# Mutating a minibinder against a Panicum protein

The target is a reverse transcriptase zinc-binding domain-containing protein from Panicum.

Target sequence: MHLFSECRFTRRIWADISTWLTKLSLQPTNWKQTASVHEWWSALAKTQGVPRKGLKSLVILVRWEVWLEHNARIFNRTEAPSFVVITKIRDEVSLWTMAGAMHLARLIGRV

Starting binder sequence: MSKKERKLREIDEAFPKAFLRIQKIRRKYFRKYNRSSSRSSKIRILRKMIEEIEDEVEKFFDETVEAPLAQ

In silico complex, binder last:
Amino acid sequence: MHLFSECRFTRRIWADISTWLTKLSLQPTNWKQTASVHEWWSALAKTQGVPRKGLKSLVILVRWEVWLEHNARIFNRTEAPSFVVITKIRDEVSLWTMAGAMHLARLIGRV
Amino acid sequence: MSKKERKLREIDEAFPKAFLRIQKIRRKYFRKYNRSSSRSSKIRILRKMIEEIEDEVEKFFDETVEAPLAQ
């Protein structure tokens, strides 16, 4: 599974997140093709209106929830629909922002 | 295997450990939160939790996404 884009499910999750946040740069179809992960990340993190630290937090939360879902598919033969995974991501985002994650709050538009 | 693919594998292998460390931080501070009797103490506990979590996030990115490929 690619960190950001290779899995069809991961791409669907990021598409839904981009719609949720109204941030077209987070749509996987808009991601620049690059020779390295560092170049990809650098291009994405330079997007106006996307706080770098907040984006780091969001990437980790998405990666983890997608990873847990893929493990559930393999070991439990269950598949959650994308809206369930999105809800889990949004719930954890809410927890971190309530606890004071200001950069993530700015990314989400709660400031 | 290409250099990009090797870096992606490094990140995938490091990621579960980073998230498990974050969950450990959450557990530590929620235990402190639950033992605390005042609102101001609860607020400080949650803020400290987020400081530590954000440090782990930065560490992960510095060590993986932003680090040179291991030789």

All structures here are predictions, and each binding outcome is computed from them rather than measured.

## I50H

What happens when histidine replaces Ile50 in the binder's second helix?

Predicted binding is reduced, so the starting design remains the running best. Isoleucine rests against the target's Trp96, Ala99 and Ala101, while histidine keeps both alanines and adds Gly100 but loses Trp96. A polar ring probably suits this nonpolar patch less well.

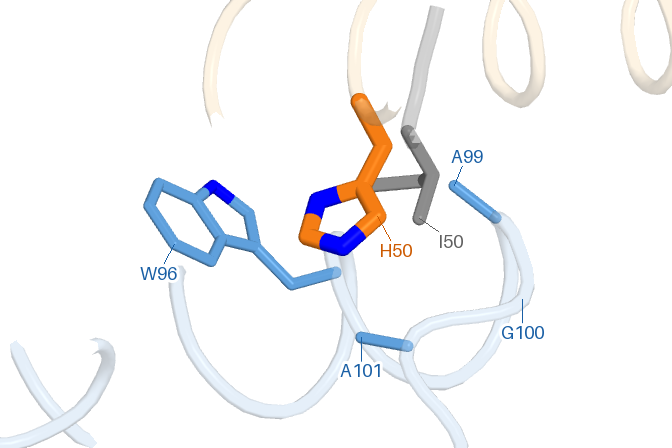
I50H beside target Trp96, Ala99 and Ala101, with the old side chain gray, the new one orange and target residues blue. Here and below, any dashes link polar atoms that lie close in one sampled model; a bond that most other predictions lack is treated as absent in the text.

## E66D

How does shortening the binder's loop residue Glu66 to aspartate affect the design?

The result is a predicted loss, and Glu66 stays. Glutamate hydrogen-bonds to target Trp41 and forms salt bridges with Arg52 and Lys56. Aspartate carries the same charge but keeps only the Lys56 bridge, presumably for lack of reach.

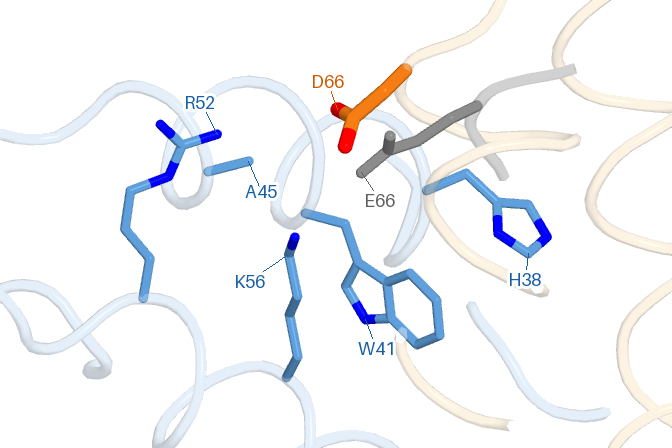
E66D near target Trp41, Arg52 and Lys56.

## L8G+F15A+E66D

What if that aspartate comes with two smaller residues in the first helix, Gly8 and Ala15?

Predicted binding is improved, and this variant becomes the running best. Leu8 lies against target His2 and Val37, whereas glycine only grazes Val37 and His38. Ala15 trades phenylalanine's contacts with target Arg63 and Trp64 for Trp41, and Asp66 again keeps only its bridge to Lys56.

The binder shifts, bringing its Lys7 and Ile11 onto target His38, and Ile11 onto Trp41 too. Removing bulk may permit this new seating, though neither helix mutation is tested alone.

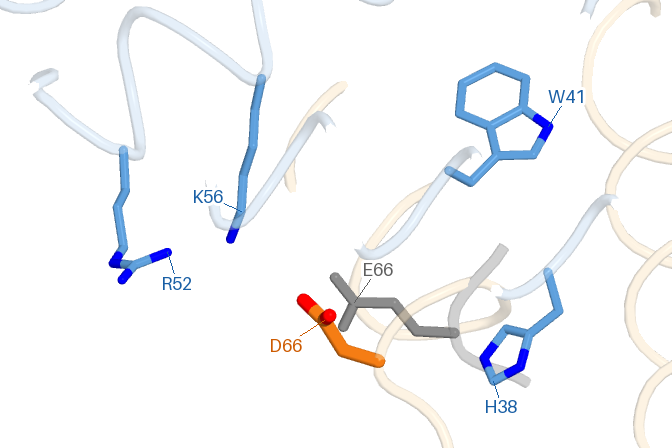
E66D within the triple variant, near target His38, Trp41, Arg52 and Lys56.

## R9D+L69I

Does it matter if the charge at binder position 9 is reversed and loop residue Leu69 becomes isoleucine?

Predicted binding is essentially unchanged, and neither mutation is kept. Position 9, in the first helix, has no lasting target contact with either charge. Ile69 sits more firmly against target His38 than leucine does, while binder Asp12 loses a hydrogen bond to target Trp41.

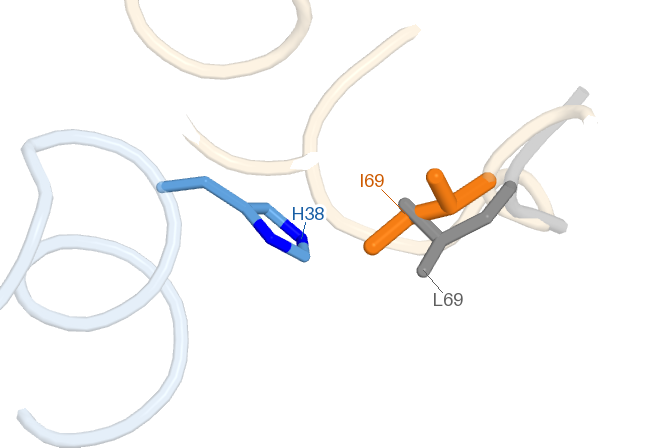
L69I next to target His38.

## F60M

How does methionine compare with Phe60 in the binder's second helix?

It is predicted to diminish binding sharply, so Phe60 stays. Phenylalanine touches target Trp41 and Ile60, but methionine holds only Ile60. Binder Ile11 also loses target Trp41, and binder Ile22 loses Trp64. The rigid, flat ring may brace the wider interface in a way that a flexible chain cannot.

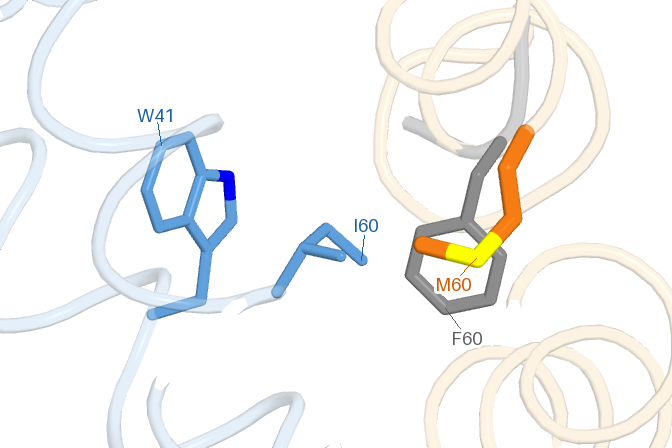
F60M with target Trp41 and Ile60.

## A15I+R26L

What follows when Ala15 becomes isoleucine and Arg26 becomes leucine, both in the binder's first helix?

A large predicted loss follows, and the pair is dropped. In the running best, Ala15 meets target Trp41 and Arg26 forms a salt bridge with target Glu92. The variant cannot be placed reliably on the target, so its contacts are unknown. Crowding at 15 and the missing charge at 26 are both plausible causes.

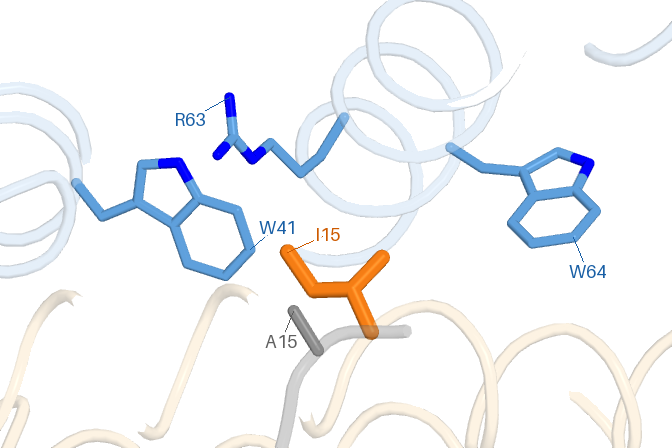
A15I with target Trp41, Arg63 and Trp64.

## K4R+R9K+D66R

How does the binder fare with Arg4 and Lys9 in its first helix and Arg66 in its loop?

Predicted binding is greatly reduced, and the running best stands. Arg4 preserves lysine's salt bridge to target Glu39, and position 9 still has no stable partner. Arg66, however, replaces a salt bridge to target Lys56 with two neighboring positive charges. That repulsion is the likeliest cause, although the variant does not isolate it.

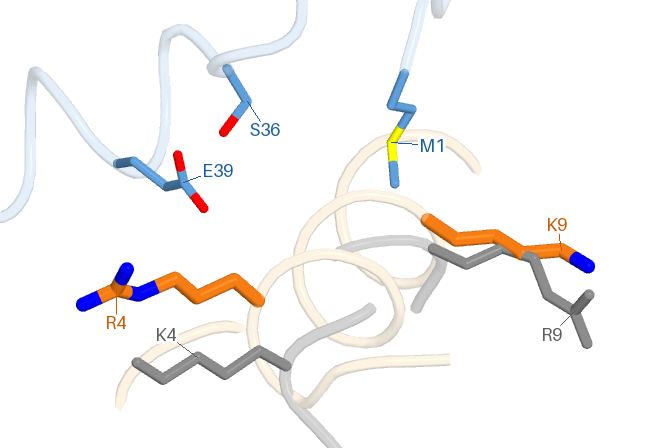
K4R+R9K with target Met1, Ser36 and Glu39.

## R47L+I50S+F61V

What is the effect of placing Leu47, Ser50 and Val61 together in the binder's second helix?

The combination is predicted to diminish binding severely and is discarded. Beforehand, Arg47 only brushes target Ala99, but Ile50 covers the target's Trp96 patch and Phe61 nestles among its Trp41, Ala45, Lys56, Val59 and Ile60. No trustworthy arrangement emerges for the variant, possibly because two hydrophobic anchors shrink at once.

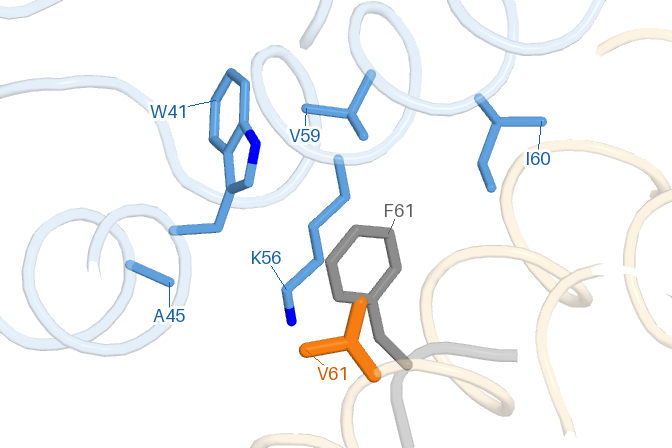
F61V with target Trp41, Ala45, Lys56, Val59 and Ile60.

## A15L+L69I

What does leucine at binder position 15 do when paired with isoleucine at loop position 69?

The pair brings a large predicted loss and is not kept. Leu15 retains alanine's contact with target Trp41 and adds Arg63, and Ile69 settles against His38, but binder Asp66 loses its bridge to target Lys56. Since L69I appears earlier in a neutral variant, suspicion falls on Leu15. The shifted binder may have little room there, so an added contact need not mean a better fit.

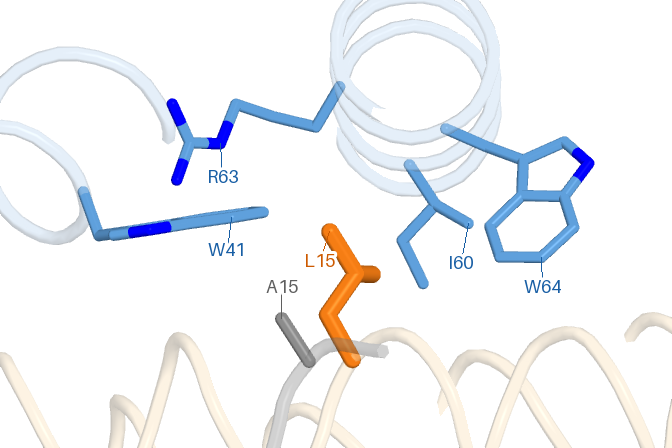
A15L among target Trp41, Ile60, Arg63 and Trp64.

## F61W

What comes of enlarging Phe61, in the binder's second helix, to tryptophan?

The mutation is predicted to boost binding and joins the running best. Tryptophan keeps phenylalanine's contacts with target Trp41, Ala45, Lys56, Val59 and Ile60. Its ring also carries an NH group, and it gains a hydrogen bond to the Lys56 backbone. That bond and the broader ring seem to outweigh losses elsewhere, including the salt bridge from binder Glu58 to target Lys56.

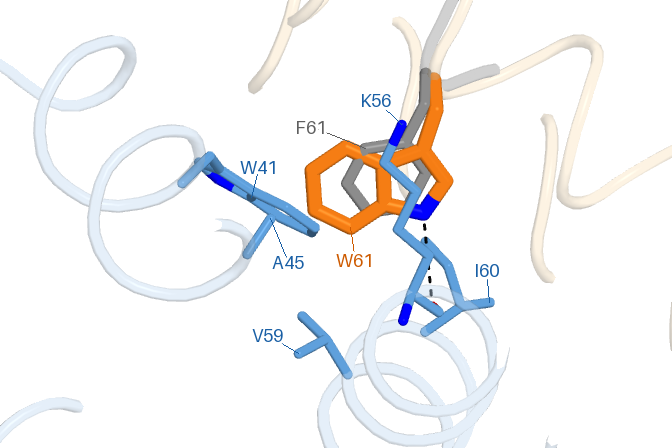
F61W among target Trp41, Ala45, Lys56, Val59 and Ile60.

## I11L

Does exchanging Ile11 in the binder's first helix for its isomer, leucine, make a difference?

It does: predicted binding is reduced, and Ile11 stays. Both side chains lie against target His38 and Trp41, so the contacts do not explain the result.

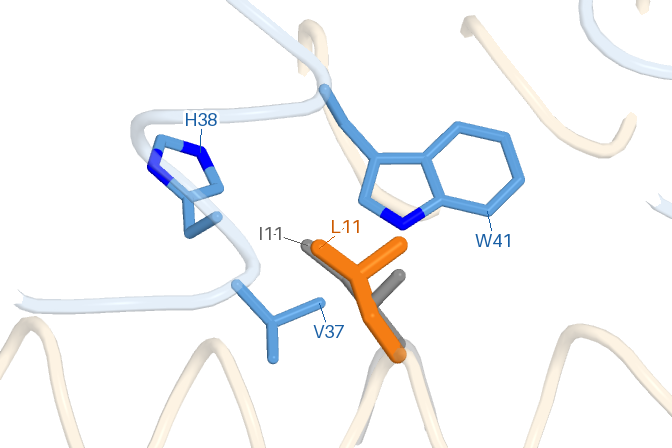
I11L beside target Val37, His38 and Trp41.

## K7N+R26N+I53M

What happens with asparagines at 7 and 26 in the binder's first helix and methionine at 53 in its second?

This variant shows a predicted loss and is set aside. Lys7's contact with target His38 disappears, as do Arg26's contact with Trp64 and its salt bridge to Glu92. Met53 meets target Trp96 just as isoleucine does. The short, neutral asparagines probably cannot reach the old partners, but the three effects cannot be separated.

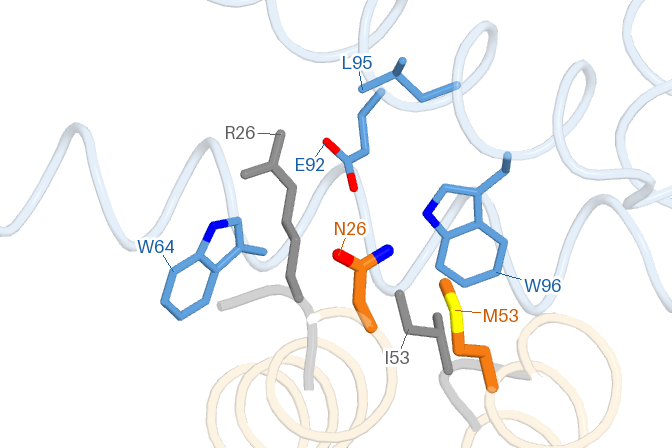
R26N+I53M with target Trp64, Glu92, Leu95 and Trp96.

## G8L+Q23R+W61F

How does the binder respond when Leu8 and Phe61 return and first-helix Gln23 becomes arginine?

Predicted binding is strongly reduced, leaving the running best in place. Phe61 gives up the hydrogen bond to the target's Lys56 backbone, and Arg23 still touches target Trp64 but lacks glutamine's hydrogen bond to it. Leu8 presses on target His38, while binder Ile11 and Ala15 come away from Trp41. Undoing F61W probably accounts for some of the loss, and bulk at 8 may disturb the first helix's seating.

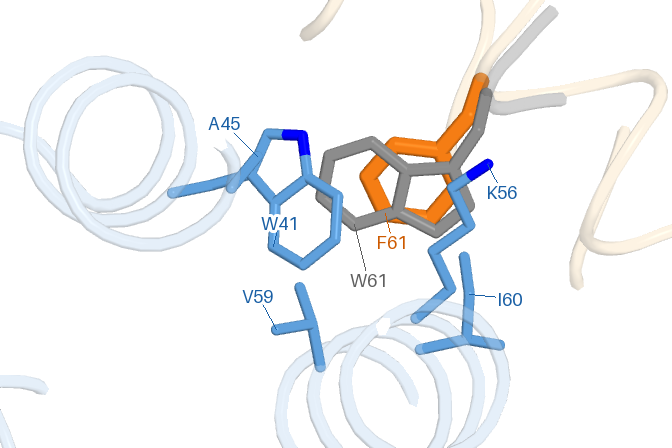
W61F among target Trp41, Ala45, Lys56, Val59 and Ile60.

## R47Q

What if Arg47, in the binder's second helix, becomes a neutral glutamine?

Predicted binding is about the same, and Arg47 is retained. Either residue only skims target Ala99, which suggests that this charge contributes little to the interface.

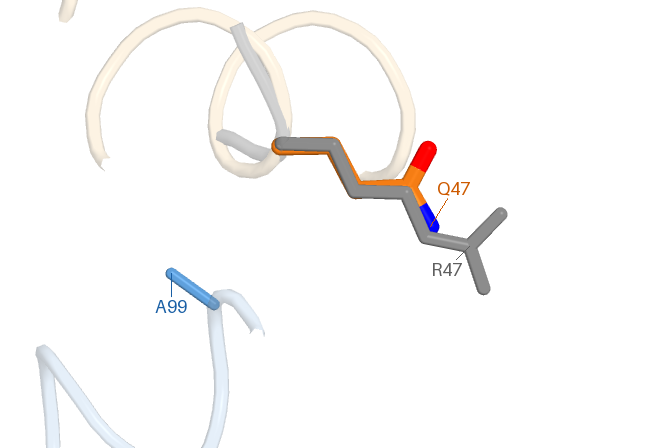
R47Q near target Ala99.

## F30Y+E58K

What results from tyrosine at 30 in the binder's first helix and lysine at 58 in its second?

There is no clear predicted gain or loss, and neither mutation is carried forward. Tyrosine's ring leans on target Leu95 as phenylalanine's does. Glu58 has only a marginal contact with target Lys53 and Lys58 has no steady one, so little seems to be at stake there.

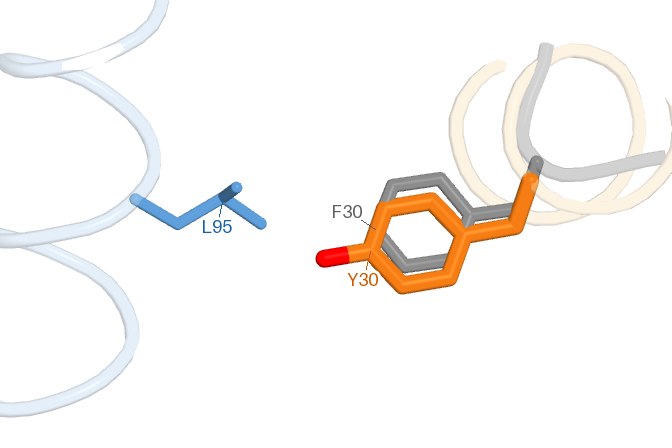
F30Y beside target Leu95.

## P16I+F19M

How does replacing Pro16 with isoleucine and Phe19 with methionine in the binder's first helix turn out?

It yields a predicted gain, and both mutations enter the running best. Ile16 keeps proline's contact with target Trp67 and adds Trp64. Met19 holds on to target Ile60 and Trp64 while exchanging Arg63 and Trp67 for Leu61 and Trp96. Binder Asp12 also gains a hydrogen bond to target Trp41 and a salt bridge to Arg63.

Flexible methionine may follow this hydrophobic surface more closely, and removing proline may steady the helix, but the credit belongs to the pair.

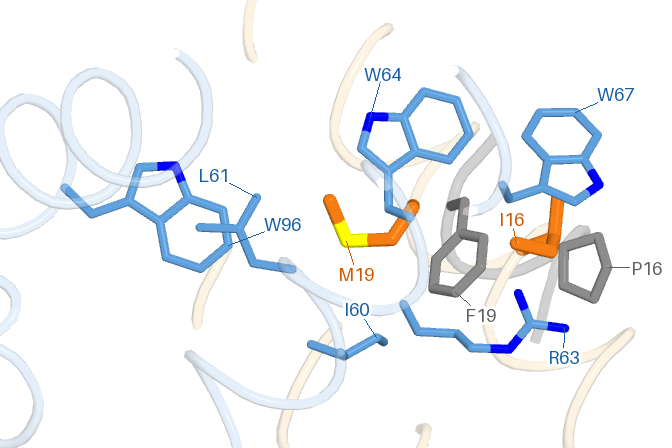
P16I+F19M with target Ile60, Leu61, Trp64, Trp67 and Trp96.

## I16A

What happens if the binder's new Ile16 is trimmed to alanine?

Predicted binding is reduced, so Ile16 remains. Alanine touches target Trp67 but not Trp64, and binder Met19 loses target Trp96. Because alanine suits helices well, the result suggests that isoleucine's nonpolar bulk matters beyond any benefit of removing proline.

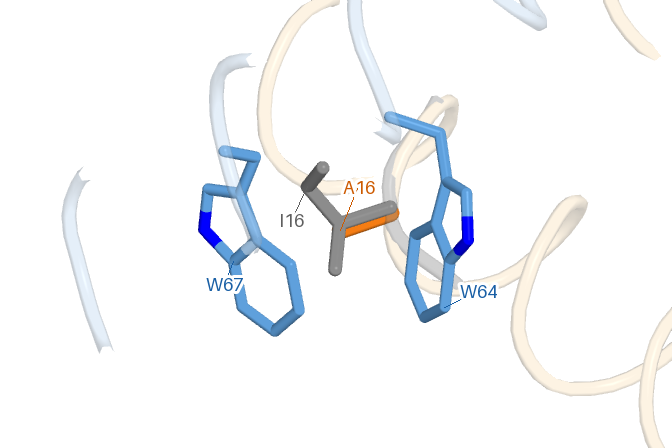
I16A beside target Trp64 and Trp67.

## L20I

How does isoleucine compare with Leu20, one turn further along the same binder helix?

Predicted binding is effectively unchanged, and Leu20 stays. Both residues contact target Trp64, so this position appears to accept either branching pattern.

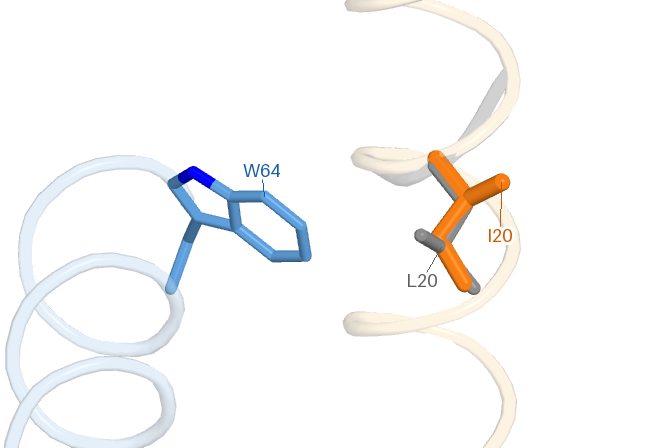
L20I next to target Trp64.

## The final design and what the target favors

The overall best design carries L8G+F15A+P16I+F19M+F61W+E66D. Its predicted binding is greatly improved over the start, and its interface is modelled with confidence.

Final binder sequence: MSKKERKGREIDEAAIKAMLRIQKIRRKYFRKYNRSSSRSSKIRILRKMIEEIEDEVEKFWDETVDAPLAQ

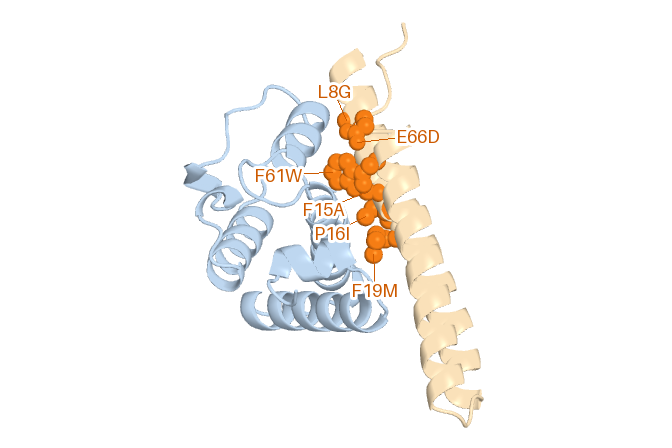
The whole final complex, with the target pale blue, the binder pale orange and side chains that differ from the start as orange spheres.

The predictions favor a hydrophobic binder face fitted around the target's Trp41, Ile60, Trp64, Trp67 and Trp96. On the binder's second helix, that means a nonpolar Ile50, an aromatic Phe60 and a Trp61 that can also hydrogen-bond to the target backbone. On the first helix, it means isoleucines at 11 and 16, along with small residues at 8 and 15 and a flexible Met19, though the last three are supported only by combined mutations.

Around this core, the predictions favor complementary charges: binder Asp12 facing target Arg63, binder Arg26 facing target Glu92, and an acid at binder position 66 facing target Lys56. Aspartate is not shown to be the better acid, since E66D alone is a predicted loss. Binder positions 9, 20, 30, 47, 58 and 69 tolerate the mutations seen in the neutral variants.

The changes to avoid, on these predictions, are polar residues at 50, loss of the ring at 60 or 61, leucine at 11, alanine at 16, removal of the positive charge at 26, a positive charge at 66, and renewed bulk at 8 or 15 once the first helix sits against target Trp41.